# Minibinder mutations against a PspA-associated domain-containing protein

The target is an archaeal PspA-associated domain-containing protein.

Target sequence: MVRVCMARIKGKGKGKGKSKGKRGKKRKMMKEERIVVRLMGEGQYYIDKDTLKEVNRIDNQMVKMLSDEKVDEHAVMESIAAMRILVKSKGKRVKDDIIIPSHIIIPATDMTVEEAREVFKGEGIVPEDILD

Starting binder: GDEELEKLLLETMVANGMDEDVAKEVTKFAMKLKKQGKTPSFIFYKAFQLHGKLALERGLLIPDGAVFEAYIAFLNN

The predicted pose of the binder on its target:
């Protein structure tokens, strides 16, 4: 019976249409919050909240490290690389043809220390409003 | 030269869905940073931020990949 009448329902699209509504009320359809991260030079990845917390920890360590007058450039670039590896290993690649904005951008390691100081200041690269 | 690069970045952004007026502003900003000797990663990190700001302010879609493709084009030239 289920001879794919379901395949014929495509014009029905009736469910509760997605609302273009206000923020704050949209959370009810998400089972796991997914954050979109762009790795400069590689692509976009979905990550879950636990991975976001790990990324945020490294971000905070970098903000602290880069606020010091003396900073080990190697340690800075290794921390950027570590964030990128974490996202690649625990994230799911977004197909390149999907148009979706990124919540977070992680730079590449060709950045100078002085440029990194500007990028990793204040809250760093992880916005406070996407953290719990 | 820089004129050819600027044209390539603009065309790449627009071809990948960025609003043309936004793409002109983002491209001009990227070229300004290039003249200051900034690294490609820094240039395009800041370009992404500017794109998001302008698109949000103007009620436009944010085709995040347009800045990414311009970055790749930049690296190859």
């Amino acid at each position: 019976m289920v001879r794919v009448c379901m395949a014929r329902i495509k014009g029905k699209g009736k469910g509760k249409g997605k609302s273009k509504g206000k923020r704050g009320k949209k959370r009810k359809m998400m089972k796991e919050e997914r954050i979109v991260v762009r790795l400069m030079g590689e692509g976009q990845y979905y990550i879950d909240k636990d991975t976001l917390k790990e990324v945020n920890r490294i971000d905070n360590q970098m903000v602290k490290m880069l606020s010091d007058e003396k900073v080990d450039e190697h340690a800075v670039m290794e921390s950027i690389a570590a964030m990128r590896i974490l996202v690649k290993s625990k994230g799911k690649r977004v197909k390149d043809d999907i148009i979706i904005p990124s919540h977070i951008i992680i730079p590449a390691t060709d950045m100078t220390v002085e440029e990194a100081r500007e990028v990793f200041k204040g809250e760093g690269i992880v916005p406070e409003d996407i953290l719990d | 030269g820089d004129e050819e690069l600027e044209k390539l970045l603009l065309e790449t952004m627009v071809a990948n869905g960025m609003d043309e007026d936004v793409a002109k502003e983002v491209t001009k900003f990227a070229m300004k940073l290039k003249k200051q000797g900034k690294t490609p990663s820094f240039i395009f990190y800041k370009a992404f931020q500017l794109h998001g700001k302008l698109a949000l302010e103007r009620g436009l879609l944010i085709p995040d990949g347009a800045v990414f493709e311009a970055y790749i084009a930049f690296l190859n030239n």

All structures and binding outcomes here are computed predictions, and none has been tested experimentally.

## F42→K

Binder F42, in helix 3, rests against target M111, E115, E118 and V119. For mutant F42→K, predicted binding is greatly diminished. The complex cannot be placed reliably. Lysine might complement the glutamates, but it probably cannot replace the ring's broad nonpolar surface.

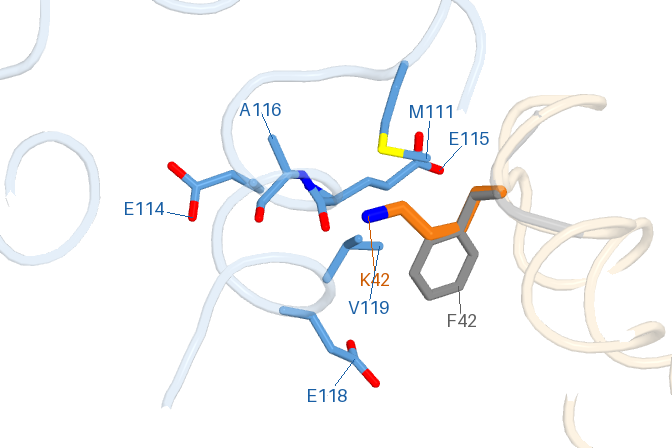
F42→K overlaid on the earlier pose near target M111, E115, E118 and V119, with the old side chain gray, the new one orange and target residues blue. The close-ups each come from a single predicted structure, whose polar contacts are dashed; the discussion ignores those that don't recur across predictions.

## Y45→R

Binder Y45, one turn along, lies against target I105, P107 and V119. Predicted affinity worsens sharply for Y45→R. No dependable binding arrangement emerges, plausibly because this nonpolar patch offers nothing to compensate a buried charge.

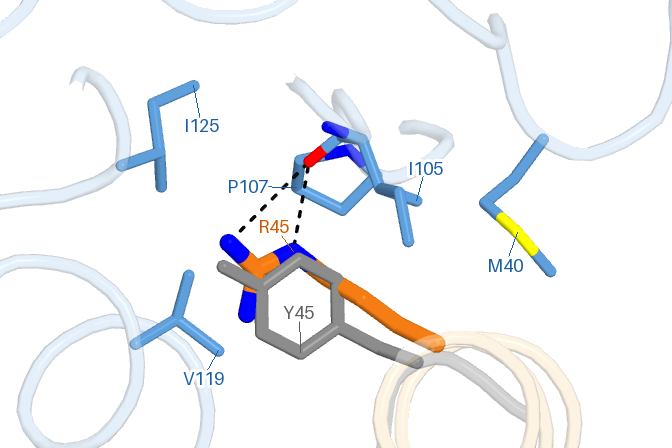
Y45→R beside target I105, P107 and V119.

## F42→W and F44→I

Binder F42 covers the target's M111–V119 patch, while F44 grazes target M40. With F42→W and F44→I introduced, predicted affinity falls steeply. The binder's placement is uncertain. An oversized ring or altered packing around helix 3 could be responsible.

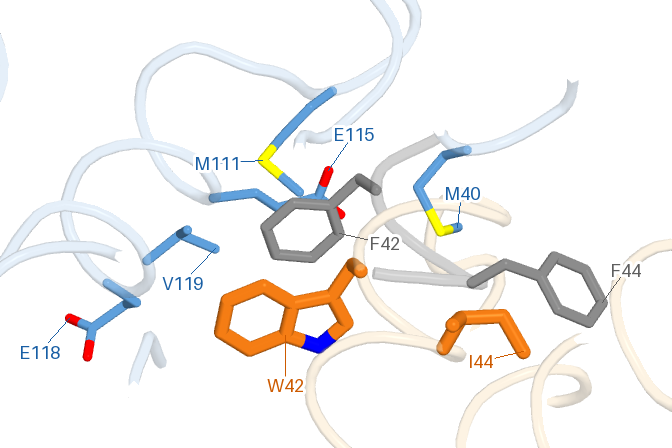
F42→W and F44→I with target M40, M111, E115, E118 and V119.

## P40→K and Y45→F

Binder P40 brushes target D110, and Y45 meets target I105, P107 and V119. The double mutant is predicted to bind less strongly than the incumbent, still the starting binder. F45 keeps those partners and adds target I125, but K40 finds no stable contact. The binder shifts, and its K46 loses a salt bridge to target E118. Either the missing hydroxyl or the lost proline could contribute.

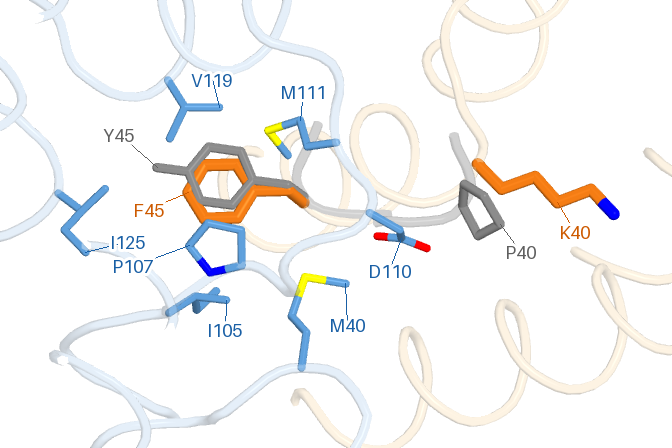
P40→K and Y45→F with target I105, P107, D110, V119 and I125.

## P40→S and F42→T

Binder P40 sits at the edge of target D110, and F42 spans target M111, E115, E118 and V119. The computed consequence of these mutations is weaker binding. The binder moves, S40 has no lasting partner, and T42 only skims target E118. Threonine seems too small for the patch, although the serine may share responsibility.

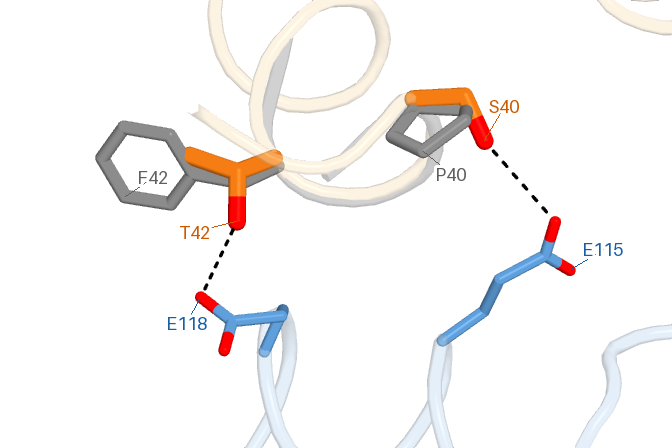
F42→T and P40→S near target E115 and E118, with the old binder overlaid on the new pose.

## S41→L and Y45→W

Binder S41 hydrogen-bonds to the backbone of target A108, and Y45 adjoins target I105, P107 and V119. In the modelled complex, this variant binds far less favorably than the incumbent. Its position on the target is unresolved. Leucine removes a hydroxyl and both mutations add bulk, so either could disturb the fit.

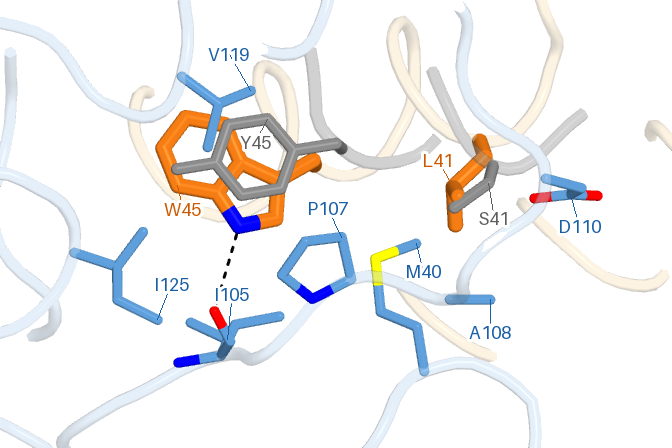
S41→L and Y45→W with target I105, P107, A108, D110 and V119.

## F48→L

Binder F48, in helix 3, contacts target I105. For mutant F48→L, predicted binding is preserved. In a shifted pose, L48 reaches target M40 and I105, and binder Y45 gains a hydrogen bond to the I105 backbone. An aliphatic side chain apparently suffices here, but the incumbent stays.

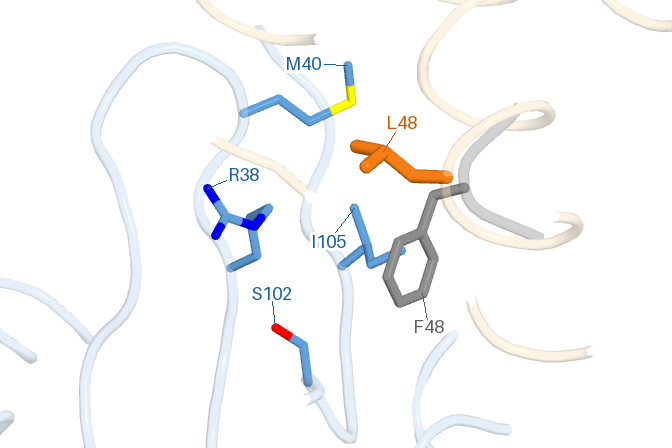
F48→L beside target M40 and I105.

## I62→R and F68→V

Binder loop residue I62 touches target P101, and F68, in helix 4, lies against target R38 and G41. Predicted affinity is maintained for this pair. R62 keeps P101 and hydrogen-bonds to the target S102 backbone, while V68 retains only R38. The gain may offset the loss, or both may matter little in this pose. Neither mutation is kept.

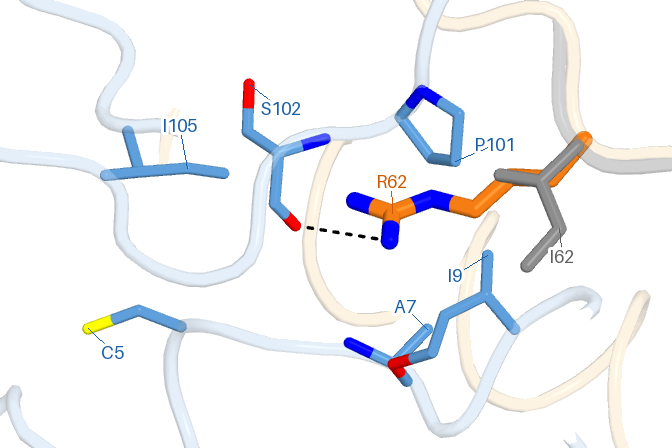
I62→R near target P101 and S102, with the old binder overlaid on the new pose.

## G52→A and L56→D

Binder G52 and L56, both in helix 3, have no persistent target contact. With G52→A and L56→D introduced, predicted affinity rises substantially, and this design becomes the incumbent.

Neither new residue engages the target steadily, but the binder repositions. Its S41 gains a backbone hydrogen bond to target D110, its F68 trades target G41 for M40 and I105, and its I62 loosens from target P101. The effect appears indirect: alanine may stabilize the helix, and aspartate may change how it packs. Their contributions cannot be separated.

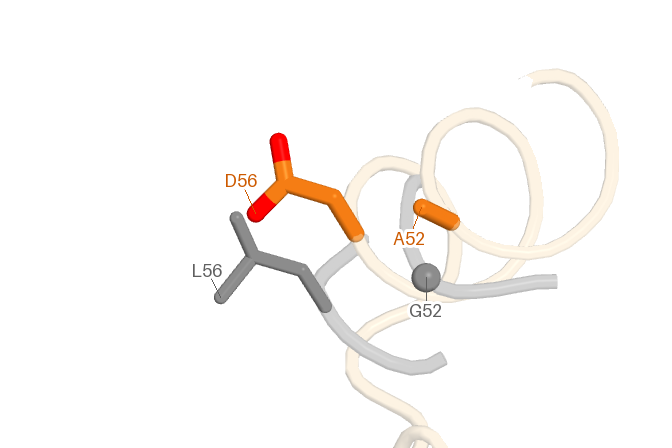
G52→A and L56→D, with no target residue close enough to draw.

## I62→V

In the new incumbent, binder I62 only brushes target P101. The I62→V variant is expected to bind about as strongly. Valine makes no consistent contact, suggesting that this position contributes little. I62 is retained.

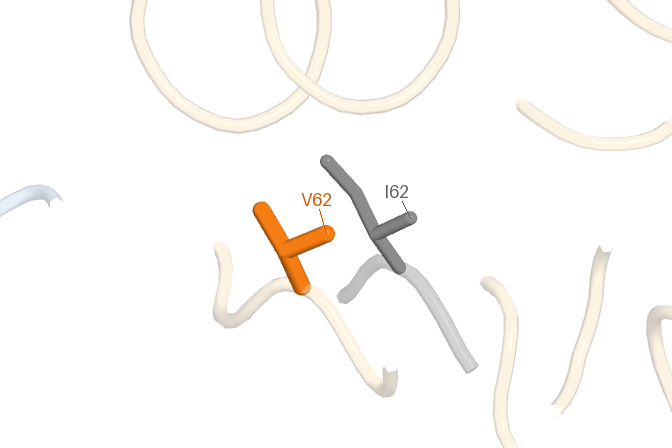
I62→V, with no target residue close enough to draw.

## F42→W and F68→Y

Binder F42 covers target M111, E115, E118 and V119, and F68 meets target R38, M40 and I105. The computed consequence of this pair is much weaker binding.

W42 hydrogen-bonds to the target E115 backbone but gives up E118 and V119. Y68 exchanges target I105 for G41 and hydrogen-bonds to the E42 and G43 backbones. Binder F48 gains target M40, but binder Y71 and I72 leave target G41, and D64 loses its bond to target Q44. The new hydrogen bonds apparently cannot repay the disrupted fit, though neither mutation is isolated.

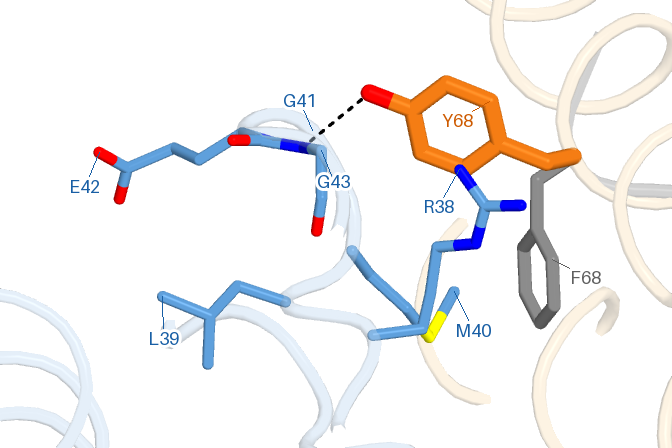
F68→Y near target R38, M40, G41, E42 and G43, with the old binder overlaid on the new pose.

## D64→N

Binder D64, in helix 4, forms a salt bridge with target R38, hydrogen-bonds to Q44 and S102, and contacts P101. In the modelled complex, D64→N binds less favorably than the incumbent. Only a glancing contact with P101 survives. Because asparagine is similar in size, the negative charge probably holds this polar network together.

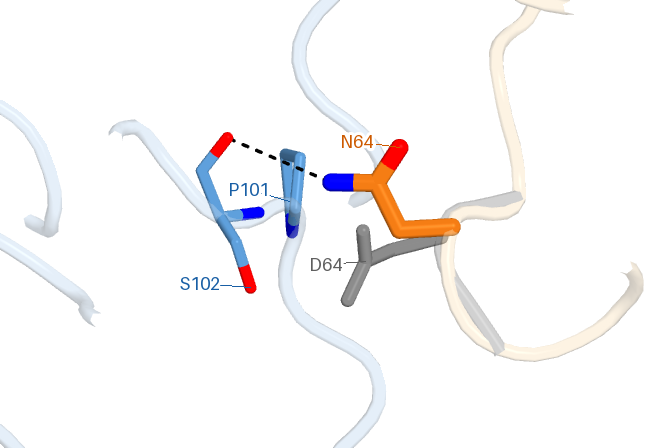
D64→N near target P101 and S102, with the old binder overlaid on the new pose.

## F44→L

Binder F44, in helix 3, has marginal contact with target M40. For mutant F44→L, predicted binding is greatly diminished. L44 engages M40 more fully, yet the pose changes, separating binder F68 from target I105 and binder I72 from target G41. The phenylalanine may brace the binder's own helices, which would also fit the earlier design containing F44→I.

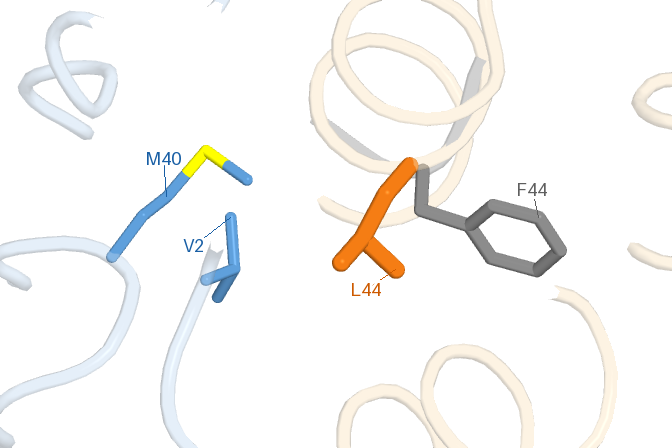
F44→L near target V2 and M40, with the old binder overlaid on the new pose.

## F42→Y

Binder F42 lies across target M111, E115, E118 and V119. Predicted affinity is maintained for F42→Y. Tyrosine keeps all these contacts and adds a hydrogen bond to E118, without displacing the incumbent. Taken with the lysine, threonine and tryptophan designs, this suggests that a six-membered aromatic ring suits the patch.

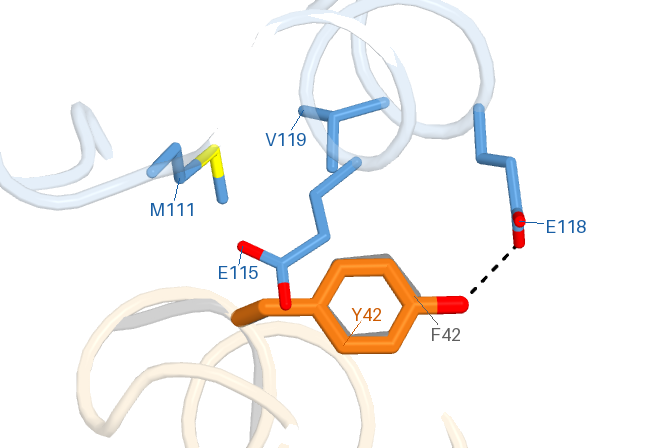
F42→Y against target M111, E115, E118 and V119.

## F68→V

Binder F68 contacts target R38, M40 and I105. With F68→V introduced, predicted affinity falls steeply. Valine reaches only R38, and binder Y71 and I72 lose target G41. The same mutation was tolerated alongside I62→R, so either that arginine compensated or position 68 matters more in the present pose.

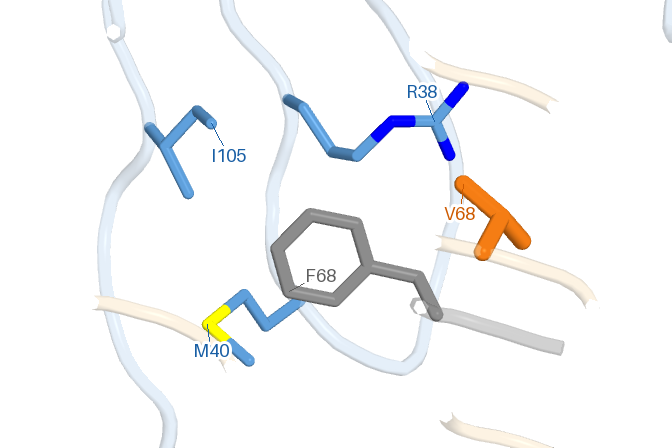
F68→V with target R38, M40 and I105.

## S41→E

Binder S41 nestles against target A108 and M111, hydrogen-bonding to D110 and the A108 backbone. The S41→E variant is predicted to bind far less strongly than the incumbent. Glutamate keeps the A108 bond and reaches target M40 and P107, but brings its negative charge close to D110. The binder shifts, its T39 leaves D110, and its F68 leaves target M40 and I105. Repulsion and crowding are likely causes, and crowding would also fit the design containing S41→L.

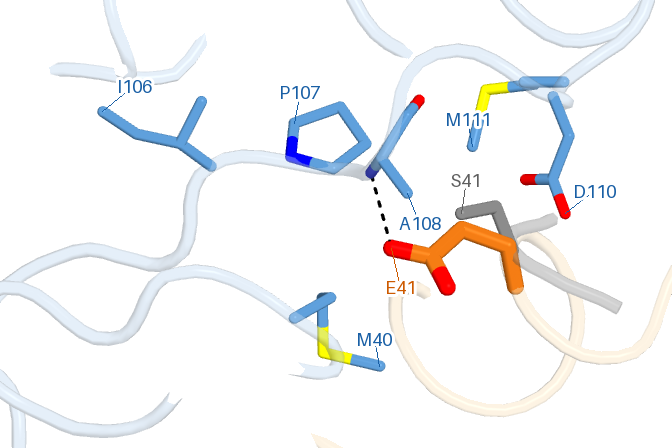
S41→E near target M40, P107, A108, D110 and M111.

## F68→D

Binder F68 sits against target R38, M40 and I105. The computed consequence of F68→D is improved binding, and this design becomes the incumbent.

D68 gives up I105 but keeps R38 and M40, forming a salt bridge with R38 and a hydrogen bond to the target G41 backbone. Binder F48 now also contacts target R38 and M40, and Y45 reaches target I125. Aspartate probably compensates for the missing ring through charge pairing, which neither valine nor tyrosine offers.

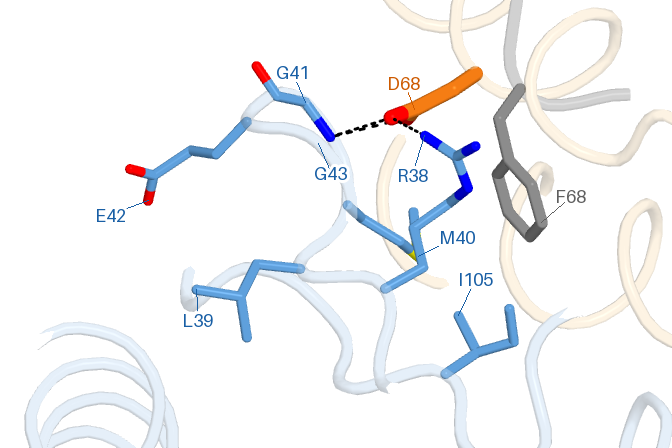
F68→D with target R38, M40, G41 and I105.

## Final design and target preferences

The best design carries G52→A, L56→D and F68→D. It is predicted to bind far better than the starting binder, with a confidently modelled interface in which binder A52 now touches target C5.

Final binder: GDEELEKLLLETMVANGMDEDVAKEVTKFAMKLKKQGKTPSFIFYKAFQLHAKLADERGLLIPDGAVDEAYIAFLNN

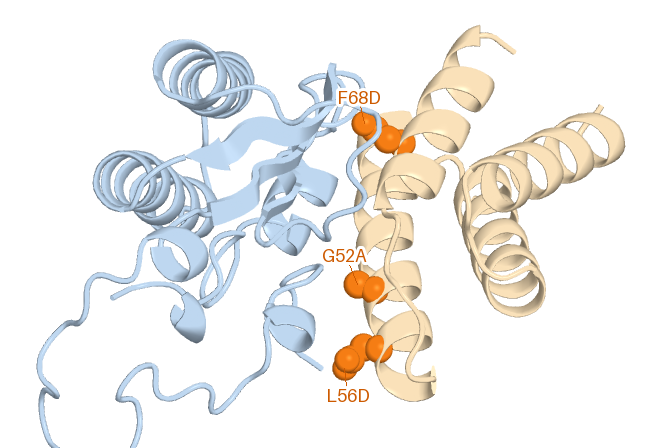
The final complex, with the target pale blue, the binder pale orange and the mutated side chains as orange spheres.

The predictions favor a nonpolar center on binder helix 3: phenylalanine or tyrosine at 42 against target M111, E115, E118 and V119, tyrosine at 45 over target I105 and P107, and phenylalanine or leucine at 48. They also favor retaining F44 and the A52/D56 pair, whose benefits appear largely indirect.

Around this center, they favor a small polar residue at binder position 41 beside target A108 and D110, and aspartates at 64 and 68 to pair with target R38. Binder T39 and K46 engage target E115 and E118, and Y71 and I72 cover target G41, although none of these was mutated. Position 62 appears tolerant.

The predictions disfavor positive charge at binder positions 42 and 45, glutamate at 41, leucine at 44, loss of the charge at 64, and valine at 68 in the later pose. Tryptophan at 42 or 45 also looks unpromising, though it was only tried alongside other mutations.